# Design review: a nanobody against a DUF6683 family protein

The target is a DUF6683 family protein from *Halomonas desiderata*, possibly one domain of it. The binder is a nanobody, and its residues are numbered sequentially along the chain shown. Structures and binding outcomes alike are computed here; nothing has been measured at the bench.

Target sequence: MASQFDELLRYNQMDPTDLADALTAYTVVMWLVANDRLDGQSDPARLKAVSEQIGPQFRAAPELRSLSPEQRAAEYERVAAMSLYGIAAYTAFEQKGDRSAKAELQAAAQESMQRVGWDLAALDITHRGFKPRR

Starting binder sequence: QVQLVESGGGSVQAGGSLRLSCAASGVTFRIILMGWFRQAPGKQREFVAAIIVGDGTTYYADSVKGRFTITRDNAKNTMYLQMDSLKPEDTAVYYCNALELRNFYSGKKYWGQGTQVTVSS

Co-folded model of the target and the binder:
């Protein structure tokens, strides 16, 4: 259901017409999956801090600013689908006790973000956004 | 709030079939995952099957794979478990379950009241 992601963005005071907000949410979801944090260990203030930290970088990125309206819509749909799938699949694998499938999902999340320069295993989410893990 | 109500439980002979239903009501648009668990007397509640609401992807416990089929009717917000080739070890109270996602990392799980399935040899 494509509208589920829109409502999740709005619930978290994010703008579903802004691809940068969708990409920020996707980045946070990938971090939560990769680091076993979808059990509710993070708090909402940290999501806002990440949004303030990395959202402007997405909005300023030339490759995103050059997208046509059709390309933006397609990228939004891809990001929404991957975000919701990541959360749902992680939870299903936890419920099933399928550690191998969960590890594969976590590796895929880490790999996807490394390709765009984010080493999720080296970062923590803090009240000031992403910071290097000690 | 989300409410889940199971139905369709009962008694059957080994080799028989049953179809369980789980109707979801309330504010359901944030439900991203639904599933079935079961609990036999003296045992821990165990995973049976799950379905991702958005794309319909399904997962099954090894003990039921090939015999049970989970489906969902999005229009009715109702999930089903078709149970075929039933065995006495499938005897349990079956619970439906849903995950509501409010924050991207702060979800709430809902449980139905359970429905009894009894398989006689």

The starting design lies across a largely helical, greasy face of the target. In CDR1, Phe29 and Ile31 make backbone hydrogen bonds to target Gln4, while Ile32 and Leu33 cover Ile87, Ala88, Thr91 and Ala92. Ile52 and Tyr59 of CDR2 extend that contact along the same helix, and framework residues Phe37, Phe47 and Tyr60 reach its end at Gln95 and Lys96. CDR3 supplies the rest. Its Phe104 sits among target residues Phe5, Leu8, Leu9, Asn12, Ala25 and Val29, and Tyr105 lies against Leu32, Ser42 and Leu47 while hydrogen bonding to the loop at Gly40 and Asp43.

Each round below applies one or more substitutions to the parent, meaning the best design so far.

## 1. F29S

This round replaces Phe29, in CDR1, with serine. Set against the parent, the variant is predicted to be indistinguishable in binding, so the parent stays. In the parent, the Phe29 ring rests on target Glu7 and its backbone hydrogen bonds to Gln4. Ser29 keeps that backbone bond and adds a hydrogen bond to Glu7. A small polar group probably suits an acidic neighbor about as well as the ring does.

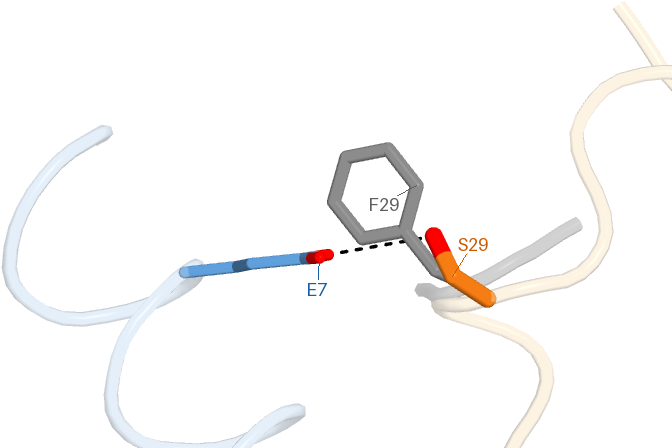
Close-up of F29S near target Glu7, with the old side chain gray, the new one orange and the target blue. Dashes in these pictures mark polar contacts in a single prediction; the discussion ignores those that don't recur across predictions.

## 2. F29L/K109P

Here Phe29 becomes leucine, and Lys109, late in CDR3, becomes proline. With F29L/K109P, the binder may well bind the target far less avidly, by prediction, and the parent stays. Phe29 has the contacts described above, while Lys109 only grazes target Thr91 and Gln95. The model settles on no reliable pose for the variant, so its new contacts cannot be read. Proline's rigidity may disturb the CDR3 loop, but the two substitutions are not separated.

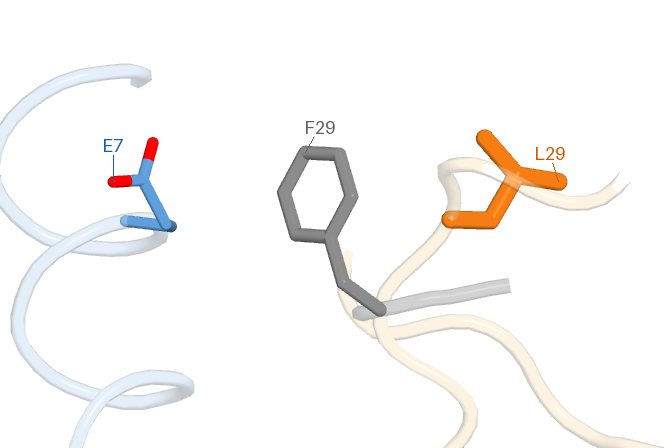
Close-up of F29L near target Glu7, with the variant laid onto the earlier design's pose.

## 3. Y59G

Tyr59, in CDR2, is replaced by glycine. The predicted annotation for Y59G reads: probably a much worse binder. The parent stays. Tyr59 lies against target Ala92 and Phe93, and glycine has no side chain to put there. No dependable pose emerges for the variant. As a single substitution, this one carries the whole predicted loss, which likely reflects the missing aromatic surface.

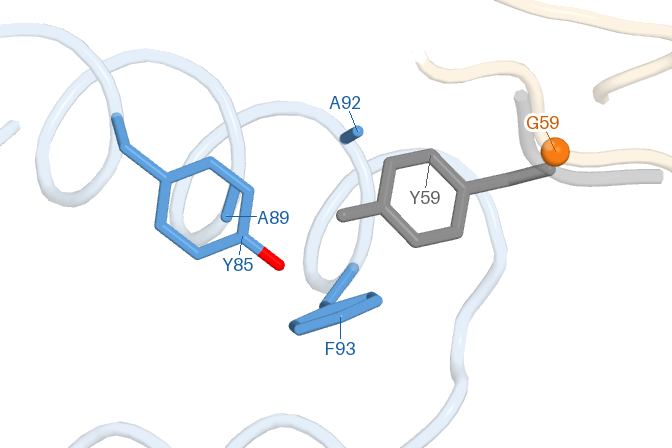
Close-up of Y59G, with target Tyr85, Ala89, Ala92 and Phe93 drawn.

## 4. I52L/L99Y/Y105R

Three positions change together: Ile52 in CDR2 to leucine, and Leu99 and Tyr105 in CDR3 to tyrosine and arginine. In silico, the variant's affinity declines sharply relative to the parent, which is kept. In the parent, Ile52 covers target Tyr85, Ala88 and Ala89, Leu99 touches Thr91, and Tyr105 is anchored at Leu32, Leu47 and the Gly40–Asp43 loop. The variant has no trustworthy pose. Putting a charged arginine beside Leu32 and Leu47 is a plausible source of trouble, though any of the three may contribute.

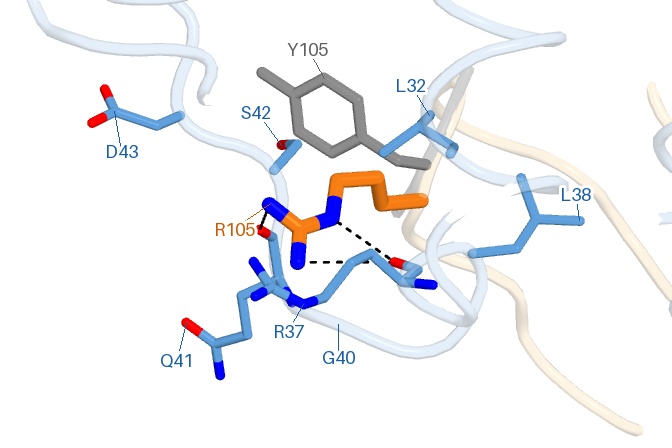
Close-up of Y105R, with target Leu32, Arg37, Leu38, Gly40, Gln41, Ser42 and Asp43 drawn.

## 5. F29S/R30G/L101G

In CDR1, Phe29 becomes serine and Arg30 glycine; in CDR3, Leu101 becomes glycine. Relative to the parent, this combination seems to strongly disfavor complex formation, again by prediction, and the parent stays. Arg30 only brushes target Gln4, whereas Leu101 rests on Leu8 and Ile87. The variant's pose is unreliable. Because F29S alone is predicted to be neutral in this same parent, suspicion falls on the two glycines, and losing Leu101's greasy side chain looks the likelier cost.

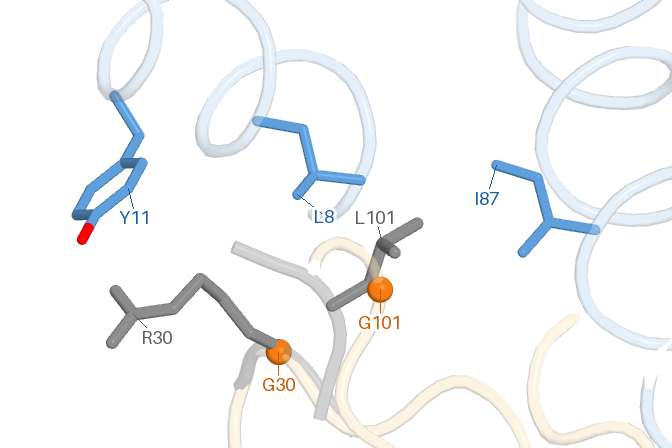
Close-up of L101G and R30G, with target Leu8, Tyr11 and Ile87 drawn and the variant laid onto the earlier design's pose.

## 6. R102Y

Arg102, in CDR3, becomes tyrosine. As a variant of the parent, R102Y is predicted to be an equally effective binder, and the parent stays. Arg102 lies against target Tyr11, and Tyr102 does the same. Either long side chain can apparently cover that ring, so the positive charge does not seem essential here.

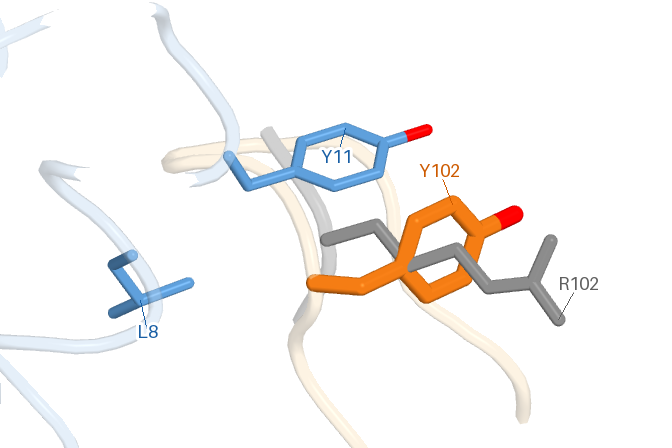
Close-up of R102Y, with target Leu8 and Tyr11 drawn.

## 7. I31T/I32N/R102S

Two CDR1 residues and one CDR3 residue change: Ile31 to threonine, Ile32 to asparagine and Arg102 to serine. Set against the parent, the variant's predicted binding is indistinguishable, and the parent stays. Thr31 keeps the backbone hydrogen bond to target Gln4. Asn32 gives up Ile87 but still touches Ala88, and its side chain hydrogen bonds to the backbone of Leu84 and Ala88. Ser102 has only faint contact with Tyr11. The new polar bonds may offset the lost greasy contact, leaving the total level.

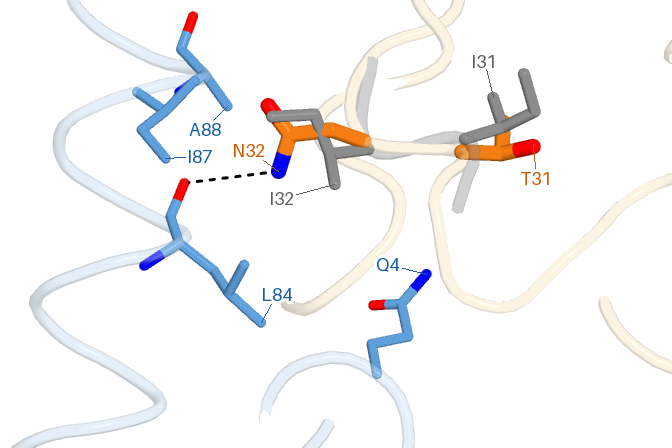
Close-up of I32N and I31T, with target Gln4, Leu84, Ile87 and Ala88 drawn.

## 8. L33I

Leu33, in CDR1, becomes isoleucine. With L33I, the binder may well bind the target far less avidly, the prediction says, and the parent stays. Leu33 sits against target Thr91 and Ala92. Isoleucine is the same size and just as greasy, differing only in where it branches, yet no reliable pose results. Side-chain shape may matter at this spot, but the contacts do not explain so large a drop.

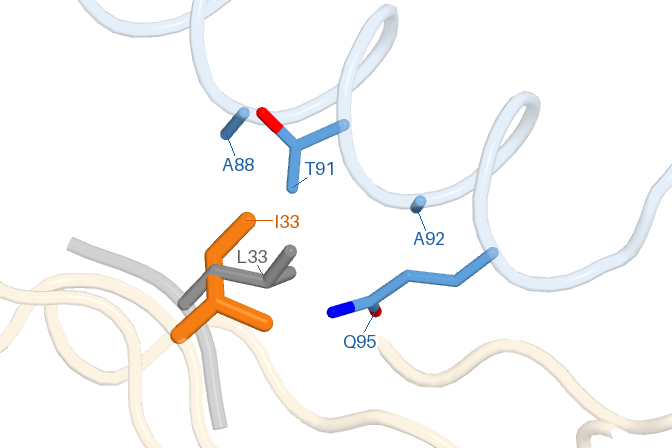
Close-up of L33I, with target Ala88, Thr91, Ala92 and Gln95 drawn.

## 9. I31Y/L101D/N103H

Ile31 in CDR1 becomes tyrosine, while Leu101 and Asn103 in CDR3 become aspartate and histidine. The predicted annotation for I31Y/L101D/N103H: probably a much worse binder. The parent stays. Ile31 contributes its backbone bond to target Gln4, Leu101 covers Leu8 and Ile87, and Asn103 makes light contact with Tyr11 and Asn12. The variant yields no dependable pose. A negative charge facing Leu8 and Ile87 is a likely contributor, though the three substitutions are not separated.

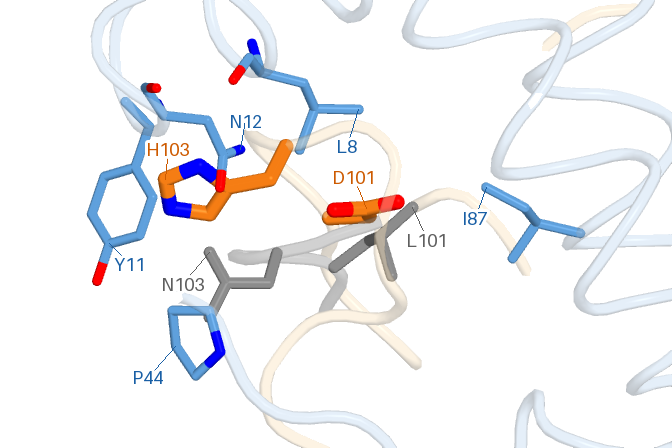
Close-up of N103H and L101D, with target Leu8, Tyr11, Asn12, Pro44 and Ile87 drawn and the variant laid onto the earlier design's pose.

## 10. L33I/N103P/Y105H

This round pairs L33I in CDR1 with two CDR3 substitutions, Asn103 to proline and Tyr105 to histidine. In silico, affinity again falls far below that of the parent, which stays. Leu33 contacts target Thr91 and Ala92, Asn103 grazes Tyr11 and Asn12, and Tyr105 holds the Gly40–Asp43 loop. No pose can be trusted for the variant. L33I alone already brings a large predicted loss, which could account for this result, so the round says little about proline or histidine.

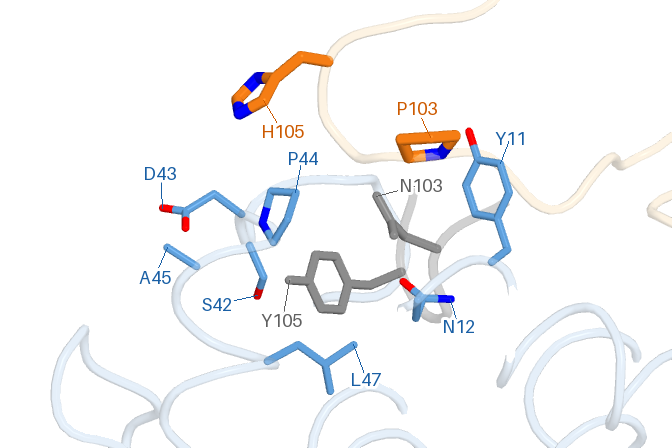
Close-up of Y105H and N103P, with target Tyr11, Asn12, Ser42, Asp43, Pro44, Ala45 and Leu47 drawn and the variant laid onto the earlier design's pose.

## 11. L101I

Leu101, in CDR3, becomes isoleucine. Relative to the parent, L101I seems to favor complex formation in the prediction, and it becomes the new parent. Leu101 touches target Leu8 and Ile87; Ile101 keeps only Ile87. Nearby, Phe104 gains Val28 and Leu47 and gives up Leu9. The position stays greasy, and the benefit may come through the resettled Phe104 rather than from residue 101 itself.

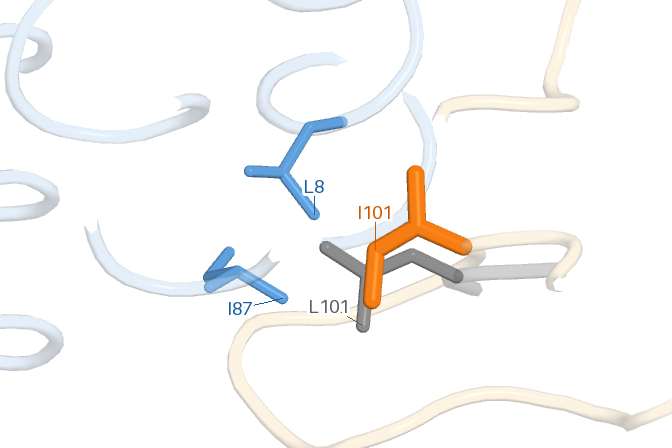
Close-up of L101I, with target Leu8 and Ile87 drawn.

## 12. I31F/L33V/Y105F

In CDR1, Ile31 becomes phenylalanine and Leu33 valine; in CDR3, Tyr105 becomes phenylalanine. As a variant of the new parent, this is predicted to be a far weaker binder, and the parent stays. Leu33 still covers target Thr91 and Ala92, and Tyr105 now lies along Leu32, Gly40, Gln41 and Ser42. The variant's pose is not reliable. Valine is smaller than leucine, which may leave Thr91 and Ala92 less well covered, but the round cannot isolate that effect.

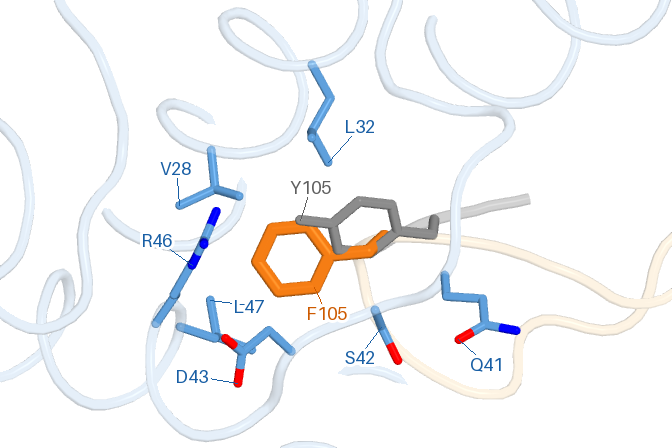
Close-up of Y105F, with target Val28, Leu32, Gln41, Ser42, Asp43, Arg46 and Leu47 drawn.

## 13. I101R

Ile101, in CDR3, becomes arginine. Set against the parent, the variant is predicted to bind indistinguishably, so the parent stays. Arg101 keeps contact with target Ile87, reaches Leu38 and forms a salt bridge with Asp39. Around it, Phe104 trades Met14 and Val28 for Phe5 and Leu9, while Tyr105 loses Leu32 but gains a backbone bond to Asp39. The opposite-charge pairing probably pays for what the greasy contacts lose.

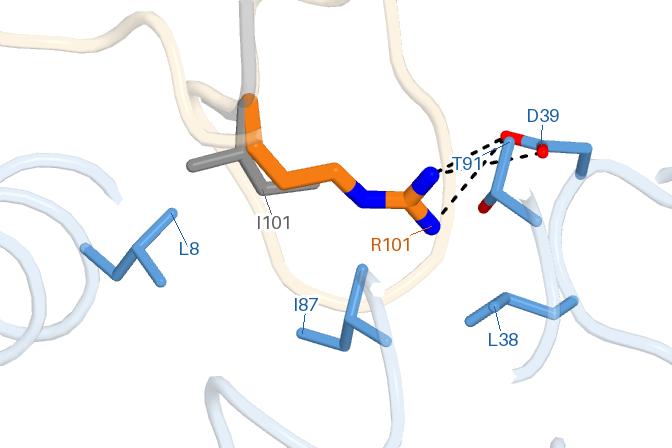
Close-up of I101R, with target Leu8, Leu38, Asp39, Ile87 and Thr91 drawn.

## 14. R30S/N103G

Arg30 in CDR1 becomes serine and Asn103 in CDR3 becomes glycine. With R30S/N103G, the binder may well bind the target less avidly, by prediction, and the parent stays. Arg30's light touch on target Gln4 and Glu7 disappears with serine. Asn103 rests on Tyr11, but Gly103 merely skims its surroundings. Ile52 also loses Ala89, and Phe104 loses Val28. Less side chain at both positions probably means less contact, with the shares unresolved.

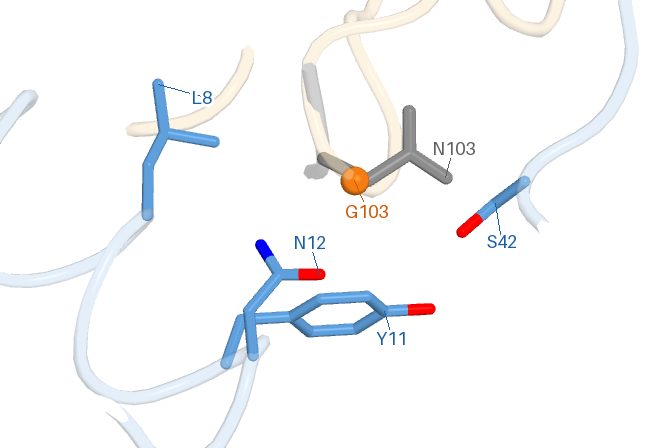
Close-up of N103G, with target Leu8, Tyr11, Asn12 and Ser42 drawn.

## 15. G54F/L99V

Gly54 in CDR2 becomes phenylalanine, and Leu99 in CDR3 becomes valine. The predicted annotation for G54F/L99V: probably a better binder. It becomes the new parent. Gly54 has no lasting contact with the target, whereas Phe54 covers Met1, Leu84 and Tyr85. Val99 keeps Leu99's contact with Thr91, and Ser106 gains a hydrogen bond to that same residue; Ile52 loses Ala89. The added aromatic surface is the most visible gain, but L99V may share the credit.

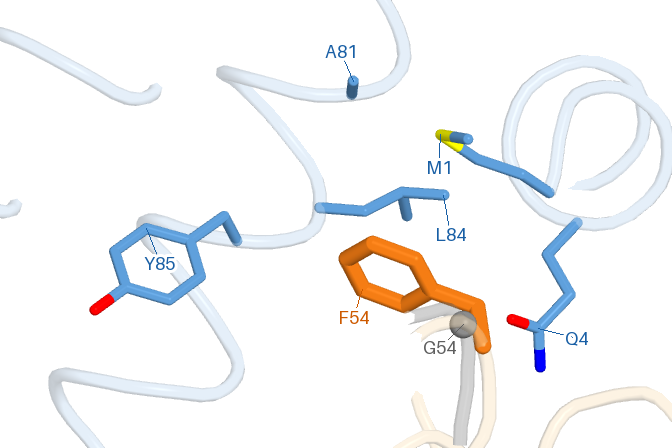
Close-up of G54F, with target Met1, Gln4, Ala81, Leu84 and Tyr85 drawn.

## 16. R30D/I101M

Arg30 in CDR1 becomes aspartate, and Ile101 in CDR3 becomes methionine. In silico, the variant's affinity is on par with that of the parent, which stays. Asp30, like Arg30, makes only slight contact, near target Gln4 and Glu7. Met101 holds Ile87 but not Leu8. Ile52 regains Ala89, while Ser106 loses a backbone bond to Leu38. Methionine is also greasy, which may be why the exchange at 101 costs little.

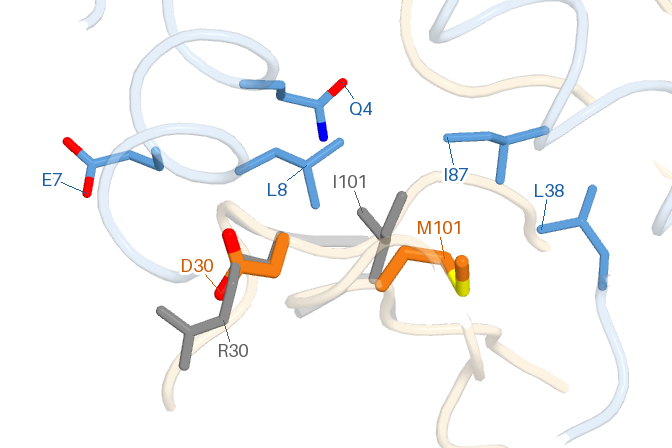
Close-up of I101M and R30D, with target Gln4, Glu7, Leu8, Leu38 and Ile87 drawn.

## 17. F29S/N103A/F104T

Phe29 in CDR1 becomes serine; in CDR3, Asn103 becomes alanine and Phe104 threonine. Relative to the parent, the combination seems to favor complex formation, by prediction, and it becomes the new parent. Ser29 again bonds to target Gln4 and Glu7. Ala103 stays against Tyr11 and adds a backbone bond to Asn12. Phe104 had filled a broad greasy pocket; Thr104 touches only Pro44 and Leu47, while Tyr105 gains Leu8 and Ala25. The smaller threonine may make room for Tyr105. F29S is neutral alone in the starting design, but the three are not separated here.

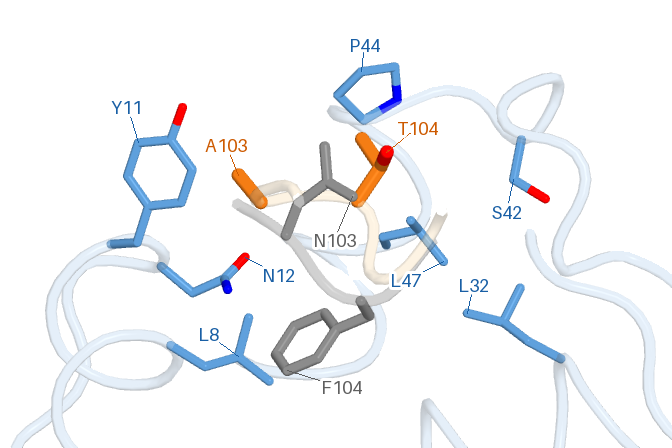
Close-up of F104T and N103A, with target Leu8, Tyr11, Asn12, Leu32, Ser42, Pro44 and Leu47 drawn.

## 18. I101R

Ile101 in CDR3 becomes arginine, now in the newer parent. As a variant of that parent, I101R is predicted to be a far weaker binder, and the parent stays. Ile101 covers target Leu8 and Ile87. Arg101 gives up Leu8, touches Leu38 and Ile87, and again pairs with Asp39, while Tyr105 loses Ala25. The same salt bridge accompanies a neutral result in round 13, so the contacts do not fully explain this one; the surrounding CDR3 may now depend more on a greasy residue 101.

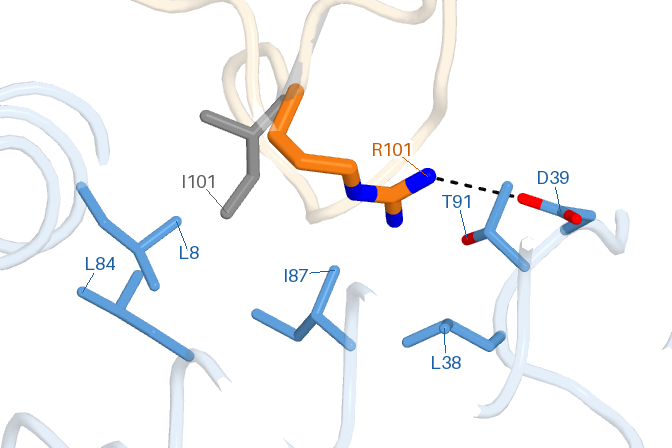
Close-up of I101R, with target Leu8, Leu38, Asp39, Leu84, Ile87 and Thr91 drawn.

## The resulting design

The best design is the parent that emerges from round 17. It carries F29S, G54F, L99V, L101I, N103A and F104T, and is predicted to bind far better than the starting design, with a confident modelled interface.

Final binder sequence: QVQLVESGGGSVQAGGSLRLSCAASGVTSRIILMGWFRQAPGKQREFVAAIIVFDGTTYYADSVKGRFTITRDNAKNTMYLQMDSLKPEDTAVYYCNAVEIRATYSGKKYWGQGTQVTVSS

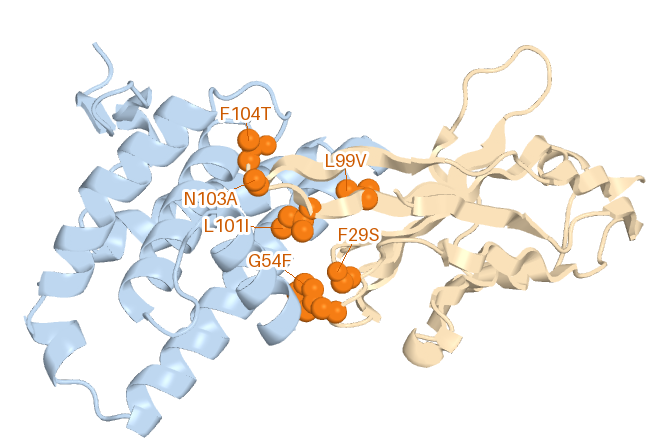
The whole final complex, target pale blue and binder pale orange, with the side chains that differ from the start as orange spheres.

## What this target wants from a binder

The predictions favor a greasy binder surface along the target helix from Leu84 to Phe93, with polar contacts at its edges. Leu33 and Tyr59 look least negotiable: L33I and Y59G each bring a large predicted loss alone. Position 54 appears to reward an aromatic side chain over Met1, Leu84 and Tyr85, although G54F is tested only with L99V.

Position 101 favors a medium-sized greasy residue, best as isoleucine so far. Methionine is tolerated alongside R30D, arginine is neutral in one parent and costly in a later one, and glycine and aspartate appear only in failing combinations. At 104, threonine works in company with N103A and F29S, in a design where Tyr105 takes over much of the greasy pocket. Keeping Tyr105 is prudent, though every replacement tried there is confounded by other substitutions.

The edge by Gln4, Glu7 and Tyr11 is more forgiving. Serine serves at 29, position 31 contributes through its backbone, and 102 accepts tyrosine alone or serine in combination. At 103, alanine fits within a favorable set, while glycine, histidine and proline appear only in unfavorable ones. It seems wise to avoid stripping side chains from the central contacts, placing charge against Leu8 and Ile87, or assuming that a substitution neutral in one parent stays neutral in the next.